Scientist: The target is a DNA-binding PadR family transcriptional regulator from Mumia: MRTTEFDTPFGPRSGPKTRRRDHRGHGRGRGRGPGGPGFGPGGAPFGGPEFGAPGFGGRRRGGPRARRGDVLLAVLSVLGDEPTNGYGVIGAVAERTDGRWRPSPGSIYPVLRRLEEGDLVMSDEDGTFSLTESGRAFLADRADDVAKVWASTEPSSQAAEDLHSGIRKLARAARQVAEDGTDDQRARAAEALDEARKTLYGILAE

The starting binder is this nanobody, numbered sequentially: QVQLVESGGGLVQAGGSLRLSCAASGSIDSDGTMGWYRQAPGKQRELVAAIIYNMFINYADSVKGRFTLSRDNAKNTVYLQMNSLKPEDTAVYYCNVPSGGKYWGQGTQVTVSS

The two are predicted to dock like this:
């Protein structure tokens, strides 16, 4: 009986202990750590726990249940390629979708727990997840559904692709200002982002 | 806190059917995994069937096609319909609501005579 792998919310991770206490220094960003998704627990800094989830590009399934099914299938697909930890799953989803979909730890770890509870996934004491024999069979039986999940993250048009790419580039630039800038530079960047937001809403009103 | 009430076990002849039910009460995550495990004497507890996110069901290979798991979310109850029972199915069947890995039923005995 597997009873202990999910008794600790995020396993043995030390977690980001360096908070905003020492922001005076340059080049001290928390960014993407080696092997991690770059945001740590708590998700993306600019949009909440999940950025680029399936359906962001216009996928029509409706409801949280459909979205969870897509996350579940994506996780199984990633672990079918190779075993990894929860942050590794996040990174692999992001890499496979060219940054269009970066699930948060808050969405991924509950899915991993459910998959382990259902005997599709197992973990070791280091927090490495892998598919069980049942998990591999389950994934194989659903290959078409998995393909649809990955396909749903593709842009529907060149304009949609350009918009998604622009969002990613903007987020990267904003993160660099937040991590490496002075307080005056951060304030000016915040104004620029607010103006961009207003402009985008104006476009929808035309 | 979750409480589990299992029922439906008993003695049945090979080829027969039983329906197990597990009613859960307390703080239940409606999209949490629920399912059944079994343990035969001298063997390790094994998965029989689990429903994940109310969307996917994982069945053990040994029961596929004979057992059907269903869930009634309004009653917080899972059912295991067991058809074409074999003596190898003889075991104590445990309901599991593994939200946090903590909640098991007391078990219900299923005995299949040949």
């Amino acid at each position: 009986m597997r009873t202990t792998e999910f008794d600790t919310p995020f396993g043995p991770r030390s977690g980001p202990k360096t908070r905003r206490r020492d922001h005076r220094g340059h080049g001290r960003g928390r960014g993407r750590g080696p092997g991690g998704p770059g945001f740590g627990p708590g998700g993306a800094p600019f949009g909440g726990p999940e950025f680029g989830a399936p359906g962001f590009g216009g996928r029509r399934r409706g409801g949280p249940r459909a979205r969870r099914g897509d996350v579940l299938l994506a996780v199984l697909s990633v672990l079918g390629d190779e075993p990894t930890n929860g942050y590794g799953v996040i990174g692999a989803v992001a890499e496979r979708t060219d940054g269009r979909w970066r699930p948060s730890p808050g969405s991924i770890y509950p899915v991993l727990r459910r998959l382990e509870e259902g005997d599709l996934v197992m973990s070791d004491e280091d927090g490495t997840f892998s598919l069980t024999e049942s998990g591999r069979a389950f994934l194989a039986d659903r290959a078409d559904d998995v393909a649809k999940v990955w396909a749903s993250t593709e842009p529907s048009s060149q304009a949609a692709e350009d918009l998604h790419s622009g969002i990613r580039k903007l987020a990267r630039a904003a993160r660099q200002v937040a991590e490496d800038g002075t307080d005056d530079q951060r304030a000016r960047a915040a104004e620029a982002l607010d103006e961009a937001r207003k402009t985008l809403y104006g476009i929808l009103a035309e | 806190q979750v409480q589990l009430v299992e029922s439906g076990g008993g003695l049945v002849q090979a080829g027969g059917s039983l329906r197990l039910s597990c009613a859960a009460s307390g703080s239940i995550d409606s999209d949490g995994t629920m399912g059944w495990y079994r343990q035969a004497p001298g063997k390790q507890r094994e998965l029989v069937a689990a429903i994940i996110y109310n969307m996917f069901i994982n069945y053990a290979d040994s029961v596929k096609g004979r057992f059907t798991l269903s869930r009634d979310n309004a009653k917080n109850t899972v059912y295991l319909q067991m058809n074409s029972l074999k003596p190898e199915d003889t075991a104590v069947y445990y309901c599991n609501v593994p939200s946090g890995g903590k909640y098991w039923g007391q078990g219900t005995q299923v005995t299949v005579s040949s």

Colleague: All structures and binding changes here are computed from modelled interfaces, not measured.

Scientist: Would S99Q in the binder's CDR3 be likely to compromise its hold on the target?

Colleague: Unlikely; the hold is predicted to tighten, so this becomes the working design. Both serine and the longer glutamine only graze target E117. The binder shifts, however, and its D31 gains a salt bridge to target R114, so the benefit may be indirect.

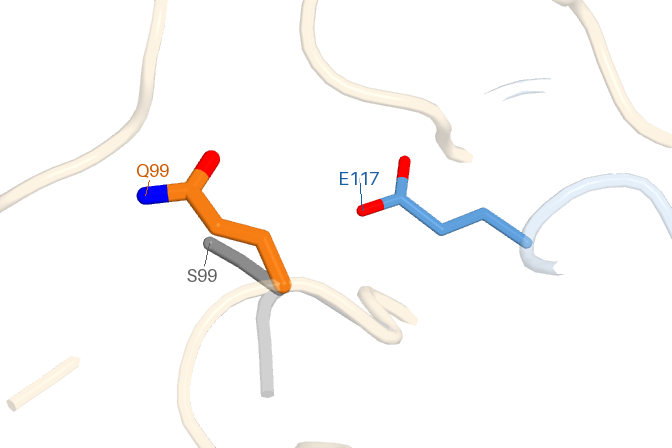
S99Q near target E117, with the old binder overlaid on the new pose, the old side chain gray, the new one orange and the target blue. Dashes in these pictures mark polar contacts in a single prediction; the text goes by what most predictions agree on, which may be fewer bonds.

Scientist: If the K102R variant were made, would it lose grip?

Colleague: No, its predicted grip stays about the same, and K102 remains. Neither positively charged side chain makes lasting contact with the target from this CDR3 position.

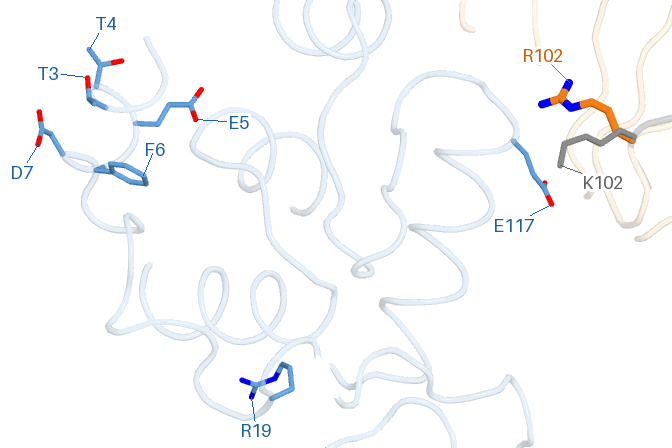
K102R with target residues including E5, D7, R19 and E117.

Scientist: Following T33Y in CDR1, how does the binder compare with the working design?

Colleague: It is predicted to bind worse, so T33 stays. Threonine lies against target E117 and hydrogen bonds to it, whereas tyrosine rests on target G118. The ring may be too bulky here: the binder moves and, despite some new contacts, its I52 leaves target R114 and G118 while its N58 loses a hydrogen bond to the G118 backbone.

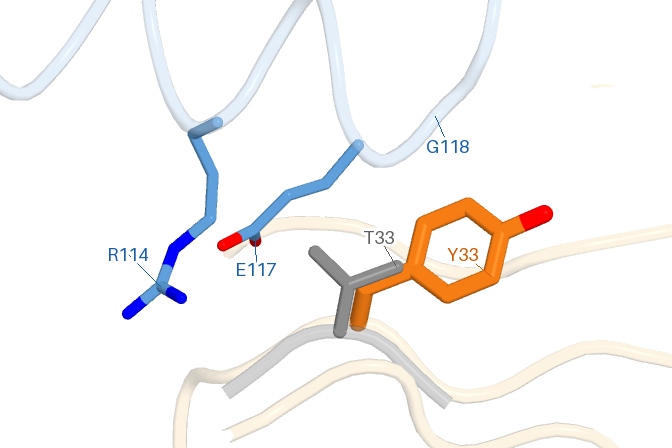
T33Y with target R114, E117 and G118.

Scientist: Can you tell me whether Y53L in CDR2 improves or worsens binding?

Colleague: It improves predicted binding and is carried forward. Tyrosine touches target R68, V111 and R114. In a shifted pose, leucine keeps both arginines and trades V111 for target L72. A smaller aliphatic group may fit better between that leucine and the arginines' hydrocarbon stems.

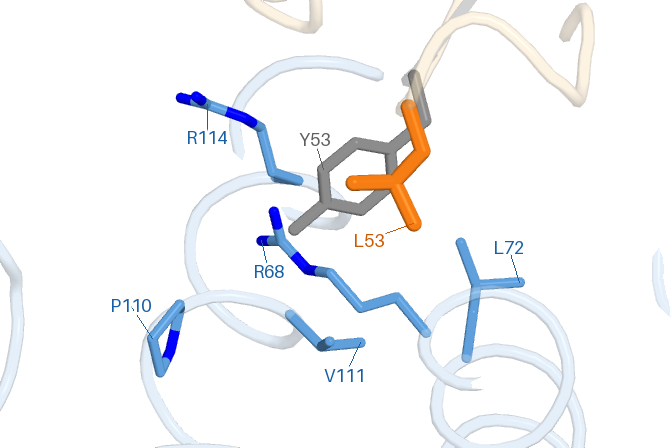
Y53L with target R68, L72, P110, V111 and R114.

Scientist: After I52L next door, does the binder attach better than before?

Colleague: No, it is expected to attach about as before, so I52 stays. Both isomers contact target R114 and G118, and leucine exchanges target L120 for L115, apparently an even hydrophobic trade.

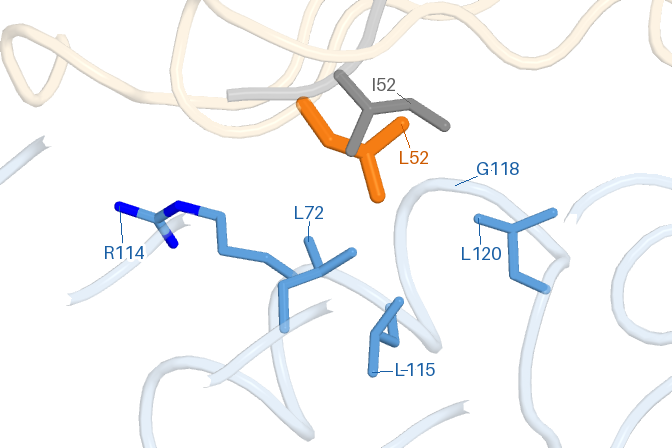
I52L with target L72, R114, L115, G118 and L120.

Scientist: Does M55D in CDR2 compromise recognition of the target?

Colleague: No, predicted recognition is essentially unaffected, and the swap is not kept. Methionine lies against target R65 and G69, while aspartate finds no lasting partner as the binder shifts. That suggests methionine's packing is dispensable.

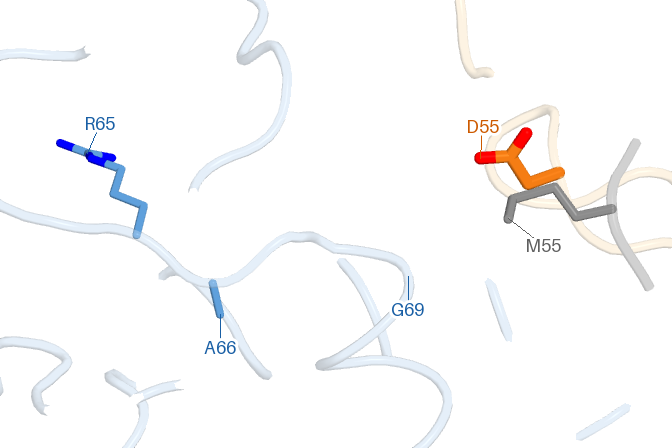
M55D with target R65, A66 and G69.

Scientist: Would N54I, in the same loop, be likely to weaken the hold?

Colleague: Yes, the predicted hold is far weaker, so N54 stays. Either residue only brushes target R65, though the pose changes and binder M55 loses target G69. Those contacts hardly explain so large a drop. Asparagine may support a loop shape that beta-branched isoleucine resists.

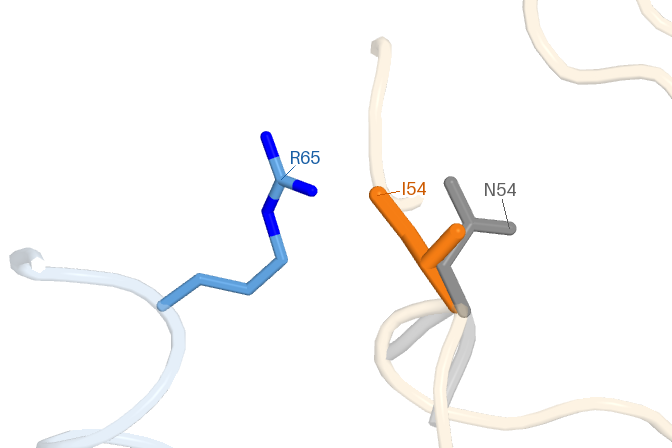
N54I beside target R65.

Scientist: Would an M55E variant lose grip on the target?

Colleague: No, its modelled grip tightens, and E55 joins the working design. The binder shifts, giving up methionine's contacts with target R65 and G69 for a salt bridge to target R67. Glutamate is one methylene longer than aspartate, which may let it reach a partner that the same charge misses in M55D.

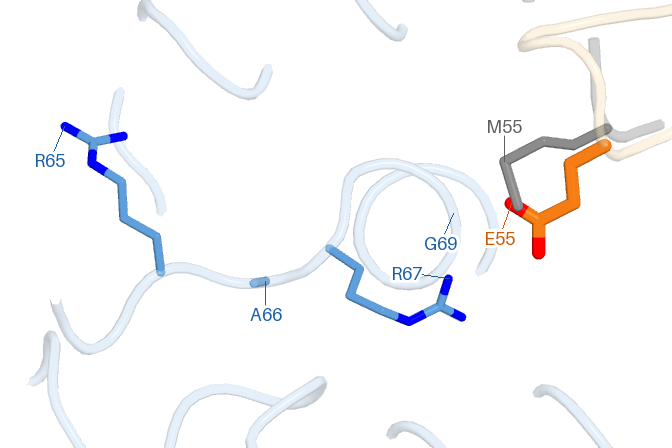
M55E with target R65, A66, R67 and G69.

Scientist: With G32A in CDR1, how does binding compare with the working design?

Colleague: It is predicted to be comparable, so G32 remains. The pose shifts, but alanine, like glycine, only skims target R114. The extra methyl seems tolerated without adding anything.

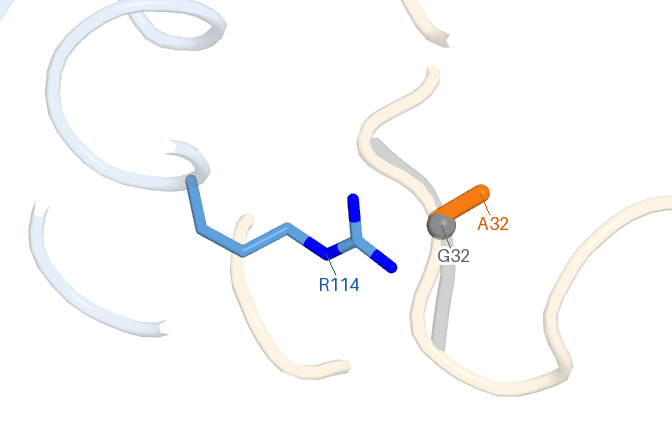
G32A near target R114, with the old binder overlaid on the new pose.

Scientist: Do D31Q in CDR1 and I52M together improve or worsen binding?

Colleague: They worsen predicted binding, and neither is kept. Binder D31 forms salt bridges with target R68 and R114; neutral glutamine retains only a backbone hydrogen bond to R114. Methionine keeps isoleucine's partners and adds target L115. The lost charge is a plausible cause, but this variant cannot separate the swaps.

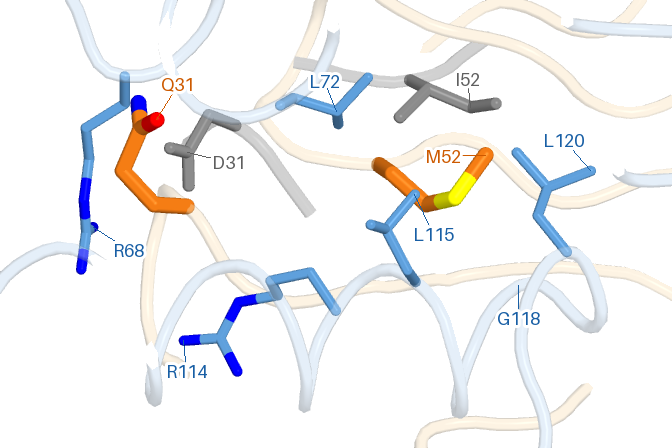
D31Q and I52M with target R68, L72, R114, L115, G118 and L120.

Scientist: Does the binder attach better with D31N plus F56V in CDR2?

Colleague: No, it is predicted to attach far less well, so both are dropped. Asparagine replaces two salt bridges with a hydrogen bond to target R68. Phenylalanine spans target G69, L72, L73 and F138, while the smaller valine reaches only L72 and F138. The shifted binder gains some packing elsewhere, but its E55 loses the bridge to target R67. Either swap could contribute.

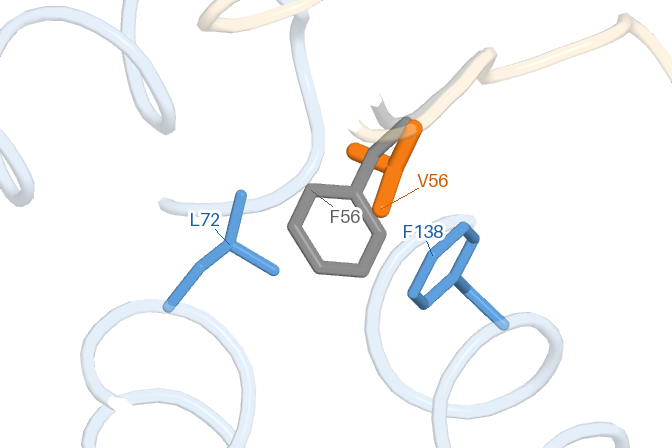
F56V with target L72 and F138, with the old binder overlaid on the new pose.

Scientist: Does D31S alone compromise recognition?

Colleague: Yes, predicted recognition suffers, and D31 stays. Serine preserves the backbone hydrogen bond to target R114 but loses both salt bridges. Polarity alone seems a poor substitute for negative charge beside two arginines.

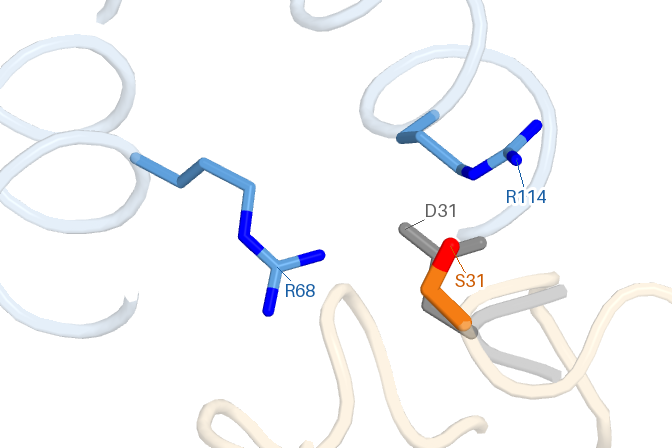
D31S with target R68 and R114.

Scientist: Is P98I in CDR3 likely to compromise the hold?

Colleague: Yes, the modelled hold weakens greatly, so proline stays. Both residues rest against target E117, but the binder moves and its D29 loses a salt bridge to target R114. Isoleucine's branched bulk may disturb how the binder sits.

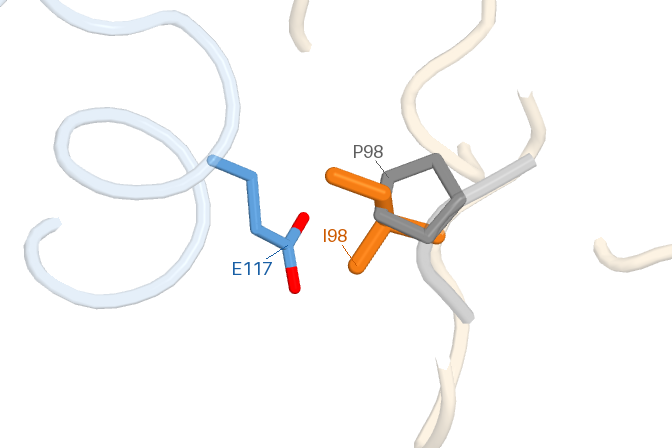
P98I beside target E117, with the old binder overlaid on the new pose.

Scientist: If D31N were made by itself, would the binder lose grip?

Colleague: Yes, its grip is expected to loosen, so D31 remains. The pose shifts, and this position keeps only its backbone hydrogen bond to target R114. Asparagine nearly matches aspartate in shape, which points to charge as the important feature. The larger drop when F56V accompanies it suggests that shrinking binder F56 carries its own cost.

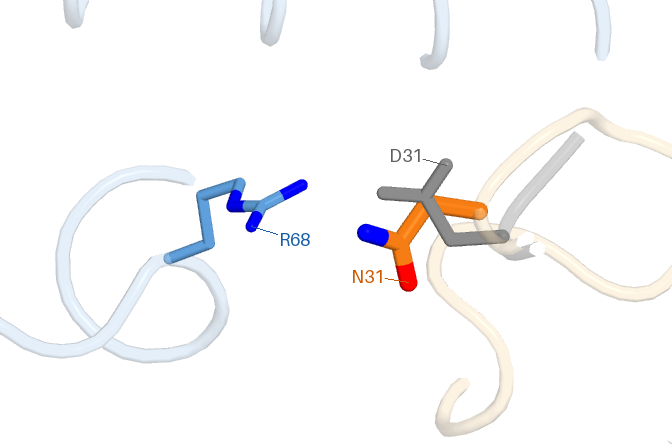
D31N near target R68, with the old binder overlaid on the new pose.

Scientist: Following P98N, how does the binder compare with the working design?

Colleague: It is predicted to bind comparably, and P98 is retained. Asparagine also lies against target E117, so the proline ring itself appears unnecessary.

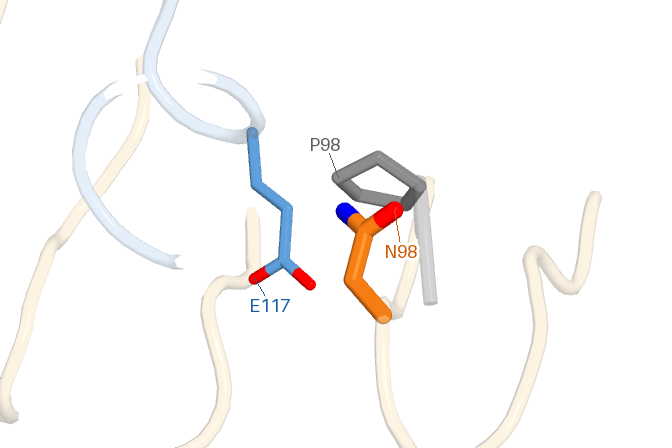
P98N beside target E117.

Scientist: Does pairing P98H with Q99K improve or worsen binding?

Colleague: Neither; the prediction looks neutral, and the working design is unchanged. Histidine maintains contact with target E117, while lysine loses glutamine's glancing touch. Placing a positive charge near that glutamate does not guarantee a salt bridge.

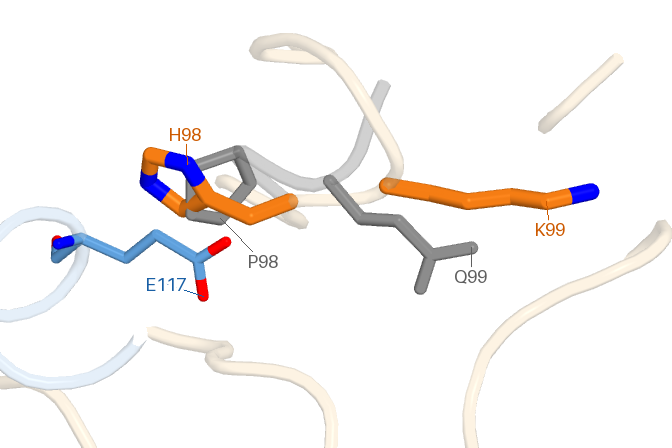
P98H and Q99K near target E117, with the old binder overlaid on the new pose.

Scientist: After T33V and L53I together, does the binder attach better?

Colleague: Yes, it is predicted to attach better, and both swaps are kept. Valine, close to threonine in size, gives up the hydrogen bond to target E117 but nestles against both E117 and R114. Isoleucine keeps leucine's contacts with target R68, L72 and R114, and binder F56 gains contact with target R142. Snugger packing may explain the gain, though neither swap can be credited alone.

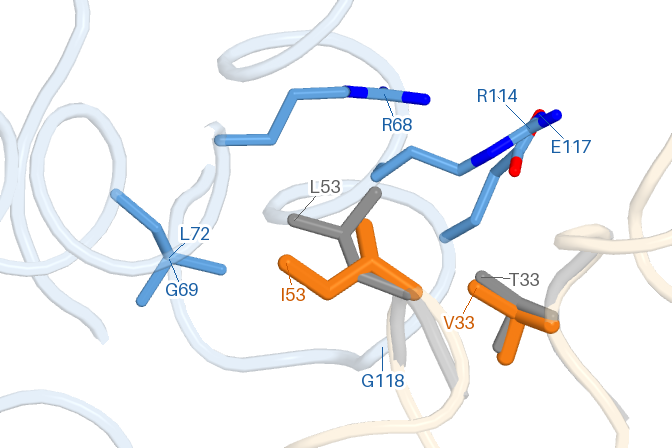
T33V and L53I with target R68, G69, L72, R114, E117 and G118.

Scientist: Does N58G in CDR2 compromise recognition?

Colleague: Yes, modelled recognition declines, so N58 stays. Asparagine hydrogen bonds to the backbone of target G118 and leans on target L120, whereas glycine scarcely reaches target F138. The binder resettles, and its I52 also loses G118 and L120. New contacts, including a backbone hydrogen bond from binder I57 to target R142, apparently fail to compensate.

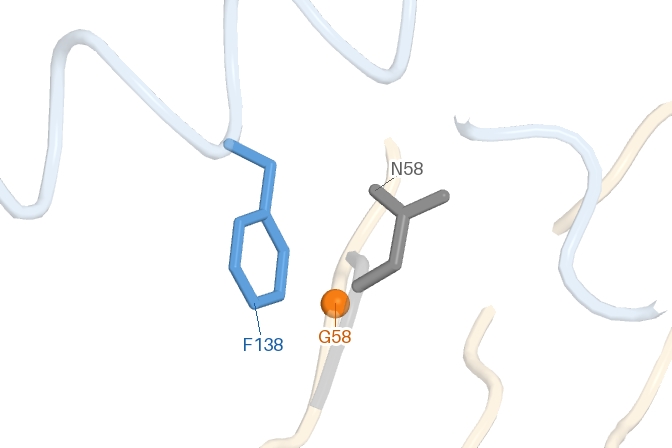
N58G near target F138, with the old binder overlaid on the new pose.

Scientist: Which design comes out best overall?

Colleague: The one carrying T33V, Y53I, M55E and S99Q relative to the start. Its interface is confidently modelled, and it is predicted to bind far better than the starting nanobody: QVQLVESGGGLVQAGGSLRLSCAASGSIDSDGVMGWYRQAPGKQRELVAAIIINEFINYADSVKGRFTLSRDNAKNTVYLQMNSLKPEDTAVYYCNVPQGGKYWGQGTQVTVSS

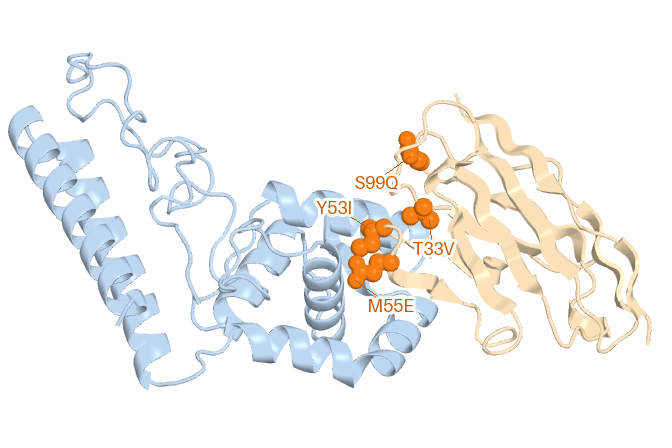
The final complex, with the target pale blue, the binder pale orange and side chains that differ from the start as orange spheres.

Scientist: What does this target want from a binder?

Colleague: The predictions favor negative charge facing its arginines: binder D31 pairs with target R68 and R114, and binder D29 with R114. Glutamate is also favored at binder position 55, although its bridge to target R67 is not among the final model's steady contacts.

They also favor well-fitted hydrophobic groups against the target's helices: compact V33, aliphatic I52 and I53, and the broad ring of F56 on the binder. Binder N58 supplies a hydrogen bond to the target backbone, and binder P98 rests on target E117, with glutamine preferred to serine at neighboring position 99. In the framework, L47 touches target D119 and K64 pairs with target D141, though neither is varied.

The predictions argue against neutralizing binder position 31, putting a bulky ring at 33, placing isoleucine at 54 or 98, removing the side chain at 58 and, probably, shrinking the aromatic residue at 56.